# Mutating a nanobody against a YchJ-like protein

The target was a YchJ-like middle NTF2-like domain-containing protein from Gammaproteobacteria.

Target sequence: MLKEVYCPCTQERLYHNCCQPYHNYTKRPNSAEQLMRSRYSAYALNLIDYIIKTWDPSTCPHFSTNKTHNTQWVKLIINRSWENKATHEAFVDFDAFYEQEGQMHRMHEISRFTKKDGGWLYLDGKVS

Starting nanobody, numbered sequentially rather than by an antibody scheme: QVQLVESGGGSVQAGGSLRLSCAASGKTSSIYWMGWFRQAPGKEREGVAALTSSGSVTYYADSVKGRFTVSLDNAKNTVYLQMNSLKPEDTALYYCAASDHRGFIGLFTGAFRYWGQGTQVTVSA

In silico complex, binder last:
Amino acid sequence: MLKEVYCPCTQERLYHNCCQPYHNYTKRPNSAEQLMRSRYSAYALNLIDYIIKTWDPSTCPHFSTNKTHNTQWVKLIINRSWENKATHEAFVDFDAFYEQEGQMHRMHEISRFTKKDGGWLYLDGKVS
Amino acid sequence: QVQLVESGGGSVQAGGSLRLSCAASGKTSSIYWMGWFRQAPGKEREGVAALTSSGSVTYYADSVKGRFTVSLDNAKNTVYLQMNSLKPEDTALYYCAASDHRGFIGLFTGAFRYWGQGTQVTVSA
Repeated sequence: MLKEVYCPCTQERLYHNCCQPYHNYTKRPNSAEQLMRSRYSAYALNLIDYIIKTWDPSTCPHFSTNKTHNTQWVKLIINRSWENKATHEAFVDFDAFYEQEGQMHRMHEISRFTKKDGGWLYLDGKVS
Repeated sequence: QVQLVESGGGSVQAGGSLRLSCAASGKTSSIYWMGWFRQAPGKEREGVAALTSSGSVTYYADSVKGRFTVSLDNAKNTVYLQMNSLKPEDTALYYCAASDHRGFIGLFTGAFRYWGQGTQVTVSA
């Protein structure tokens, strides 16, 4: 039996019932918040193709290689999310926590998303 | 167009320290992330550290935890990498890199658009 694992975005639900259907492209996120959670999980699991495919091409950095060393993401807190229907944009305000040398560090971002062709895409954000 | 120039590389005995510098010039107002990467002989280029151009967020690869510190001098458009407690496995060509993407990008080499030519760091046992 393969070992079941918890999804990085909640640490409470199993991956196969949480973000795996998005990472396998069997489901599409229905909201910017769902997309943001799935991208967080993709960063935690080093799923670079998913990160690139969910990034709006107009803002996506020019990728030449997919090799990386992981940051150990340990917790995600979504503070709020909202949509501006006039611009077809949505925003997610979150804190992501990573561990280095037994100490927890926080990254805060307000991410911006756009909806195109019935799907959500990441645009950019403000990191603090 | 952004140009990055590294300096400060050299040879040092294990346990020693070096400070790398990277001066940015050109259209630097567009830069949101600056970072350091390295490539050892026979290995792929790997991320070392990065920070926002404001200095508000810094993060590091696990391999350098507690030993390296990245910092920024906004007045000089210069990023530094202070490397302490150096080990032979830190021997590599070190590259400065920058990205104009606003938002988190991790330490993916592909997320950084601008690159320096590299400065060699050699750590002898």

All structures and binding effects described here were predicted by computation, and none was measured.

Trial 1. Compared with the starting design, variant Y32G/Y59F showed a large gain in predicted affinity and became the incumbent. In CDR2, Y59 had only grazed target T71 and Y98, whereas F59 packed against both, as well as W73 and M107. Binder T58 added a backbone hydrogen bond to target Q100. In CDR1, glycine gave up the packing and hydrogen bond between Y32 and target V127. Shedding the hydroxyl probably let the ring at 59 settle among largely nonpolar neighbours, although neither mutation was tested alone.

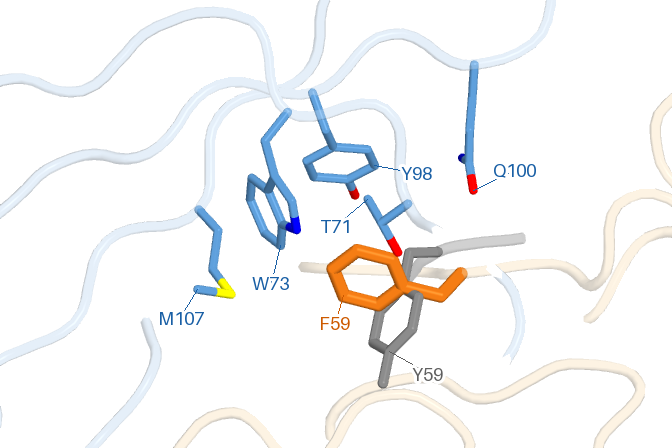
Y59F, with the old side chain gray, the new one orange, and target T71, W73, Y98 and M107 blue. Here and below, any dashes link polar atoms that lie close in one sampled model; the discussion ignores those that don't recur across predictions.

Trial 2. Introduced into the incumbent, V57N and R102E produced a gain in predicted binding, and both were kept. V57 in CDR2 had rested on target Y98, M107 and V127. Asparagine retained the M107 contact and formed hydrogen bonds to Y98 and the backbone of target R106. In CDR3, E102 preserved arginine's backbone bond to target V127 and also lay against K126. The new hydrogen bonds, an acidic group near a lysine, or both may have helped.

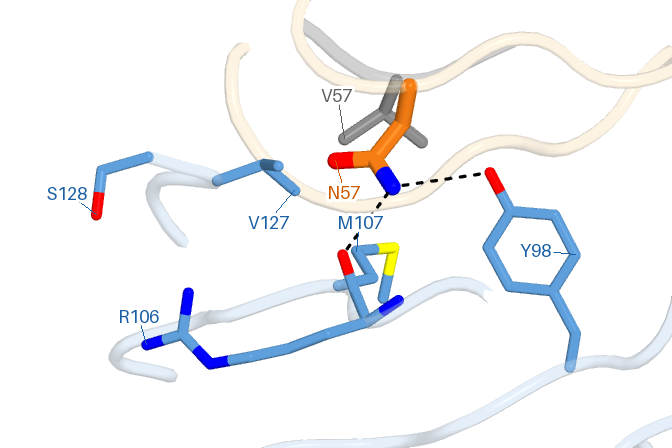
V57N beside target Y98, R106, M107 and V127.

Trial 3. With the incumbent as the baseline, T52I and G103N sharply lowered predicted affinity. T52 in CDR2 had packed against target V127, and G103 in CDR3 had bonded backbone to backbone with target G125. The variant could not be placed reliably, so crowding against this target strand was only a possible explanation.

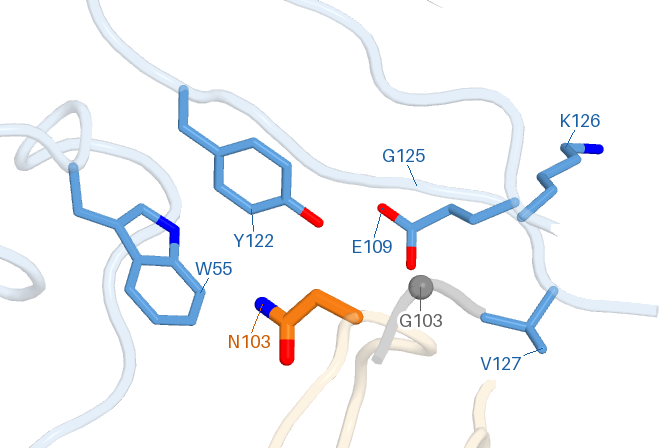
G103N with target Y122, G125, K126 and V127.

Trial 4. The F59Y/A111G variant lost much of its predicted affinity. The restored tyrosine kept target Y98 and bonded to Q100, but left T71 and W73. In CDR3, removing the methyl group of A111 nearly abolished contact with target P61. The binder shifted, and its N57 lost both hydrogen bonds. New framework contacts with target K67 and H69 apparently did not compensate.

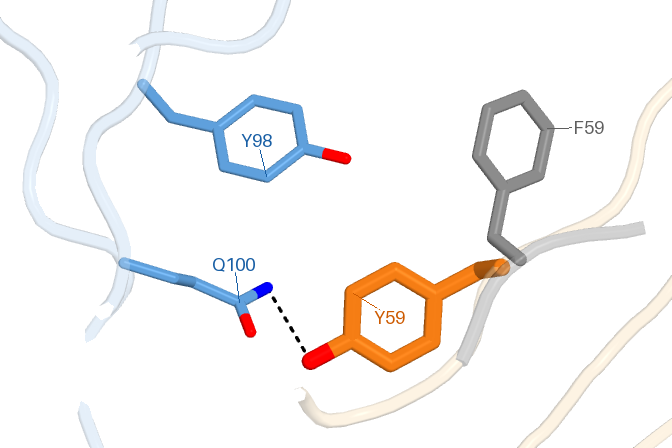
F59Y near target Y98 and Q100, with the earlier binder superimposed on the variant's pose.

Trial 5. Variant F108N showed a gain in computed affinity and became the incumbent. This CDR3 phenylalanine had packed against target Y43, I48 and F63. Asparagine kept only F63 of these, but added a hydrogen bond to the backbone of target H62. A small amide able to pair with the loop backbone seemed to suit the site better than broader nonpolar contact.

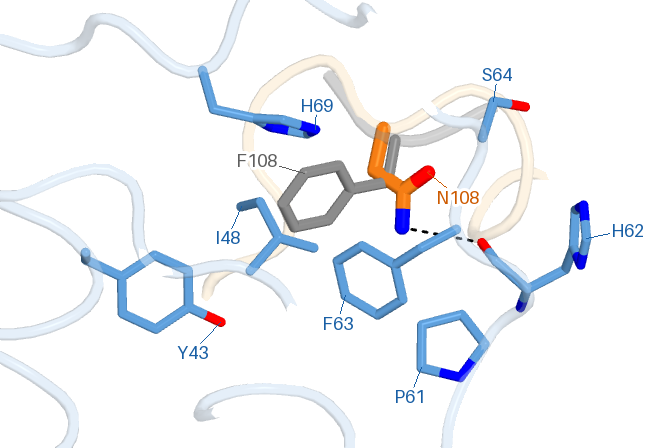
F108N among target Y43, I48, H62 and F63.

Trial 6. Introduced into the incumbent, F104Y produced a large loss in predicted binding. F104 in CDR3 had nestled among target Y43, W73 and M107 while its backbone bonded to E109. The tyrosine variant yielded no dependable binding geometry. Since the only addition was a hydroxyl, this hydrophobic pocket probably lacked either room or a partner for it.

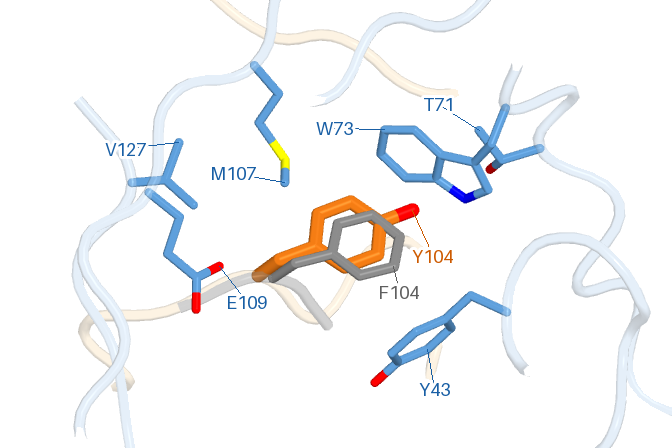
F104Y, superimposed on the earlier pose, with target Y43, W73, M107 and E109.

Trial 7. Relative to the incumbent, F104L and N108H greatly lowered modelled affinity. Leucine still touched target Y43, W73 and M107, but the backbone bond to E109 disappeared, as did those from binder E102 and G103 to target V127 and G125. H108 leaned on target Y43 instead of engaging H62 and F63. Nonpolar contact in the pocket thus seemed insufficient to hold CDR3 in register, though either mutation could have disturbed the loop.

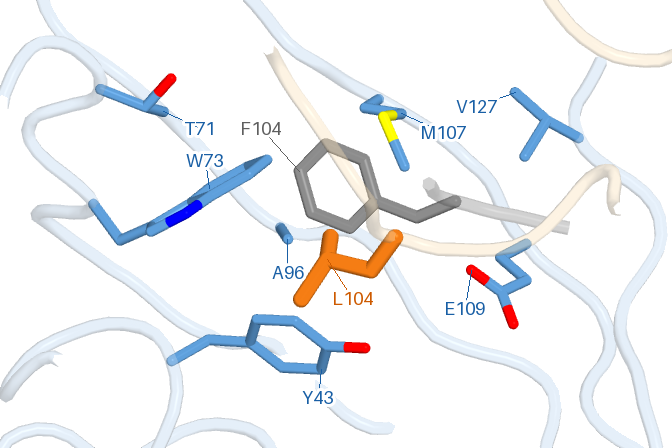
F104L among target Y43, W73, M107 and E109.

Trial 8. The F104H/A111V variant suffered a steep fall in predicted affinity. Histidine replaced the phenyl ring facing target Y43, W73 and M107 with a smaller, polar one, while valine enlarged the side chain facing target P61. Either might have fitted poorly, but there was no trustworthy model of the complex to distinguish them.

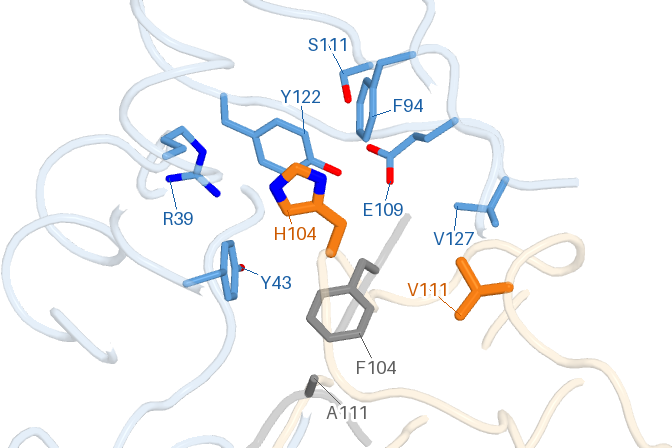
F104H and A111V, with target R39, Y43, F94 and E109.

Trial 9. Variant N57H/G103R showed a large loss in expected affinity. The binder adopted a different pose, with H57 against target F63 rather than Y98, R106 and M107. In place of glycine's backbone bond to target G125, R103 occupied the Y43, W73 and M107 pocket previously held by binder F104. It formed a salt bridge with target E109, but also approached the positively charged R39. That repulsion and the rearrangement may have outweighed the new attraction.

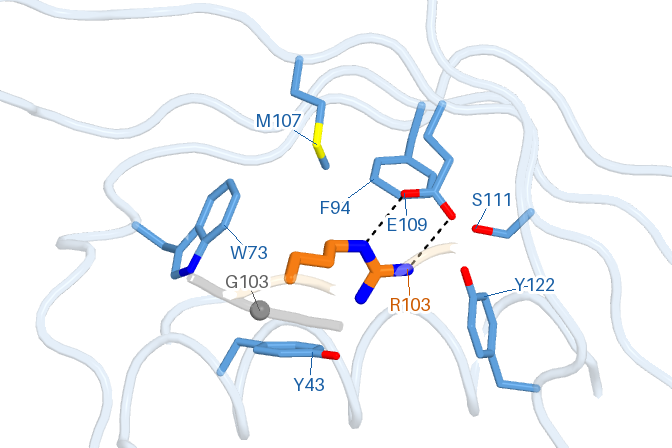
G103R with target Y43, W73, M107 and E109, the earlier binder overlaid on the variant's pose.

Trial 10. Introduced together, N57Y and F59H produced a large loss in computed binding. Neither new side chain made lasting contact with the target, so the hydrogen bonds of N57 and the packing of F59 were both gone. The pose shifted, and binder T58 and Y60 lost their backbone bonds to target Q100. Extra bulk at 57, polarity at 59, or both plausibly unseated CDR2.

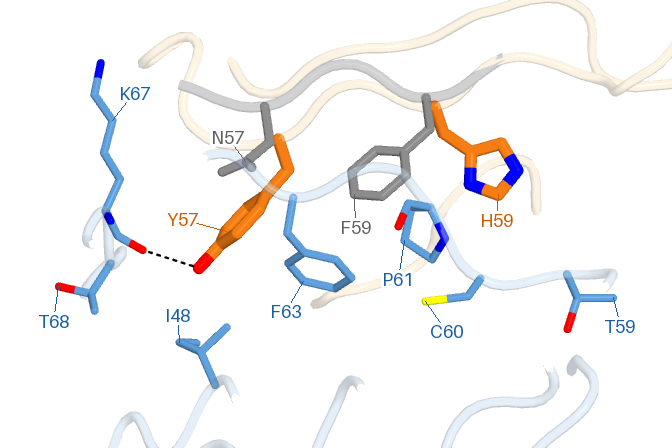
N57Y and F59H with target P61, F63 and K67, the earlier binder overlaid on the variant's pose.

Trial 11. With the incumbent as the baseline, E102I lowered predicted affinity. Isoleucine packed against target P61, abandoning K126 and the backbone bond to V127, and binder F104 lost its bond to target E109. Both arginine and glutamate had supported the V127 bond, suggesting that a long, flexible polar side chain accommodated this backbone pairing better than a branched hydrophobic one.

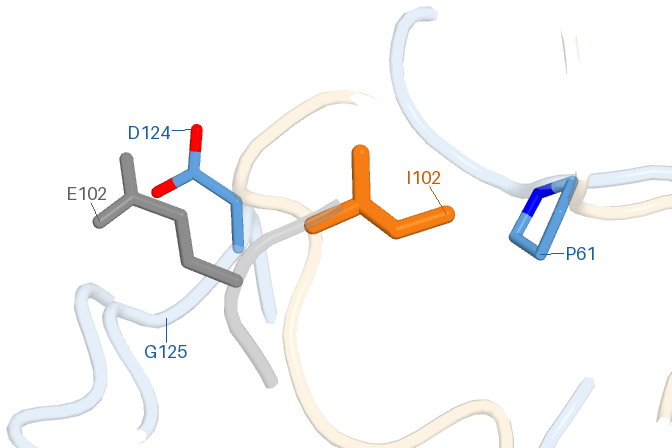
E102I with target P61, D124 and G125, the earlier binder overlaid on the variant's pose.

Trial 12. The H101L/G110E variant lost a great deal of modelled affinity. In CDR3, H101 had rested on target P61, while G110 had just brushed P61 and H62. Removing a ring or adding a charge beside this loop might have been unfavourable, but the variant's placement was too uncertain to reveal a cause.

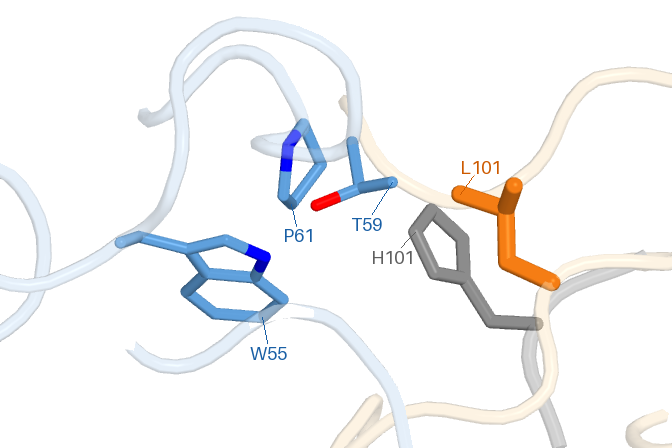
H101L, superimposed on the earlier pose, with target W55, T59 and P61.

Trial 13. Variant F59N/G110V showed a large drop in predicted affinity. Asparagine removed the ring that had covered target T71, W73 and Y98, and valine added bulk near target P61 and H62. No reliable complex emerged. The result fitted a preference for phenylalanine at 59, without excluding harm from G110V.

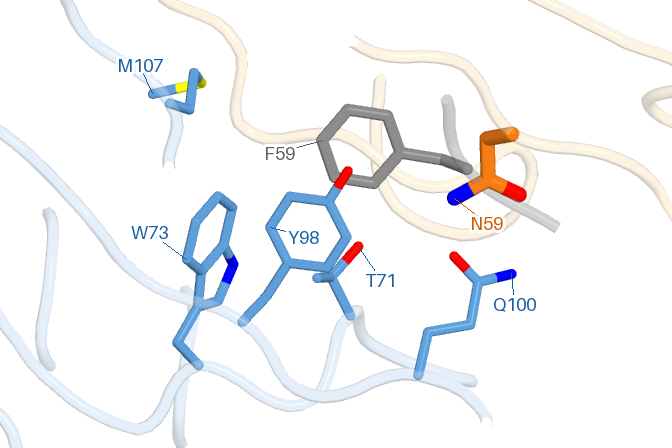
F59N with target T71, W73, Y98 and Q100.

Trial 14. Introduced alone into the incumbent, G103W produced a large loss in expected binding. Glycine had paired with the backbone of target G125. In a different pose, tryptophan contacted target M36, Y40, Y43, W73, F94 and M107 and bonded to E109. These extensive contacts did not explain the loss by themselves. Like arginine, tryptophan took the pocket used by binder F104, probably at the expense of the wider interface.

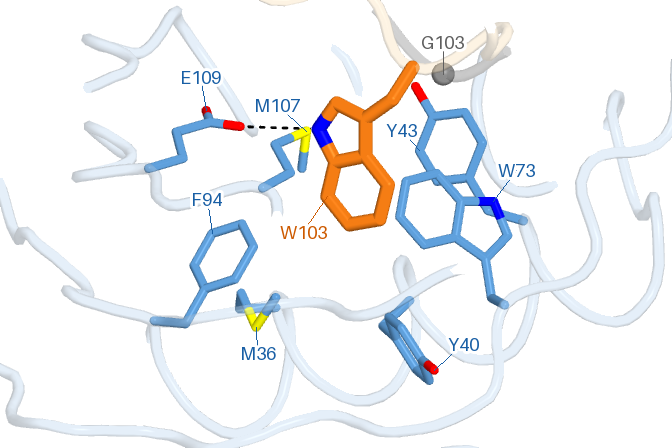
G103W with target Y40, Y43, W73 and E109, the earlier binder overlaid on the variant's pose.

Trial 15. Relative to the incumbent, H101L and F104Y strongly lowered predicted affinity. H101 had touched target P61, and F104 had filled the Y43, W73 and M107 pocket, but the variant had no well-defined pose. Because F104Y alone had behaved similarly, the contribution of H101L remained unresolved.

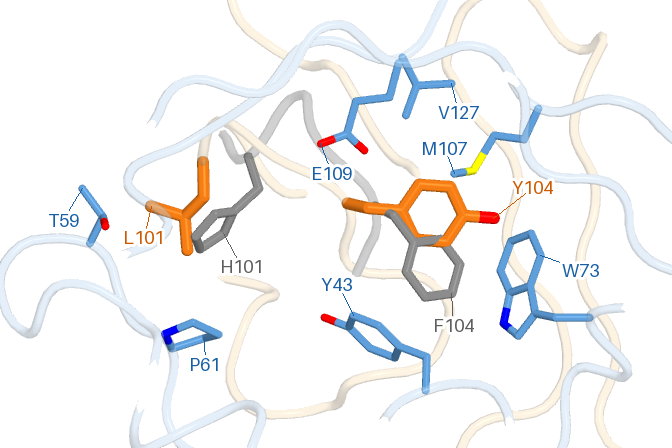
H101L and F104Y, superimposed on the earlier pose, with target Y43, P61, W73 and M107.

The best design was therefore the incumbent from trial 5, carrying Y32G, V57N, Y59F, R102E and F108N. It had a confidently modelled interface and was predicted to bind far better than the starting nanobody.

Final sequence: QVQLVESGGGSVQAGGSLRLSCAASGKTSSIGWMGWFRQAPGKEREGVAALTSSGSNTFYADSVKGRFTVSLDNAKNTVYLQMNSLKPEDTALYYCAASDHEGFIGLNTGAFRYWGQGTQVTVSA

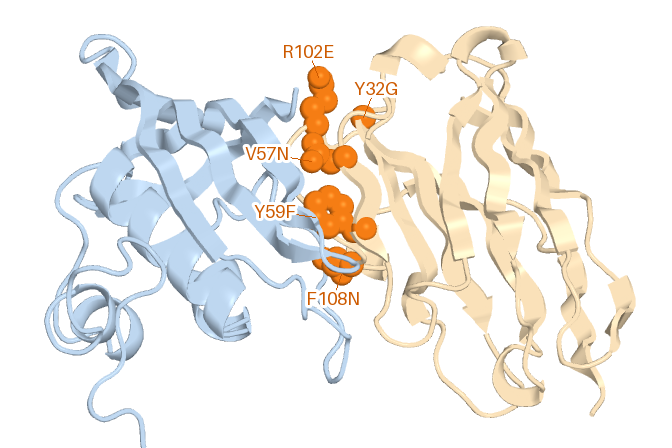
The final complex, with the target pale blue, the binder pale orange, and side chains that differ from the start as orange spheres.

Overall, the predictions favoured an interface carried by CDR2 and CDR3. In CDR2, they favoured a small amide at 57 to bond with target Y98 and R106, and phenylalanine at 59 against target T71, W73 and Y98, supported by backbone bonds from binder T58 and Y60 to target Q100. In CDR3, they favoured a flexible polar residue at 102 and glycine at 103 for backbone pairing with target V127 and G125, phenylalanine at 104 for the Y43, W73 and M107 pocket, and asparagine at 108 for target H62 and F63. Binder H101 and A111 covered target P61, though neither was varied alone.

The clearest changes to avoid were a hydroxyl on the ring at 104, bulk at 103 and isoleucine at 102. Paired mutations also argued, less directly, against more polar residues at 59 and rings at 57. New side-chain contacts did not improve predicted binding when they came at the cost of CDR3's backbone hydrogen bonds.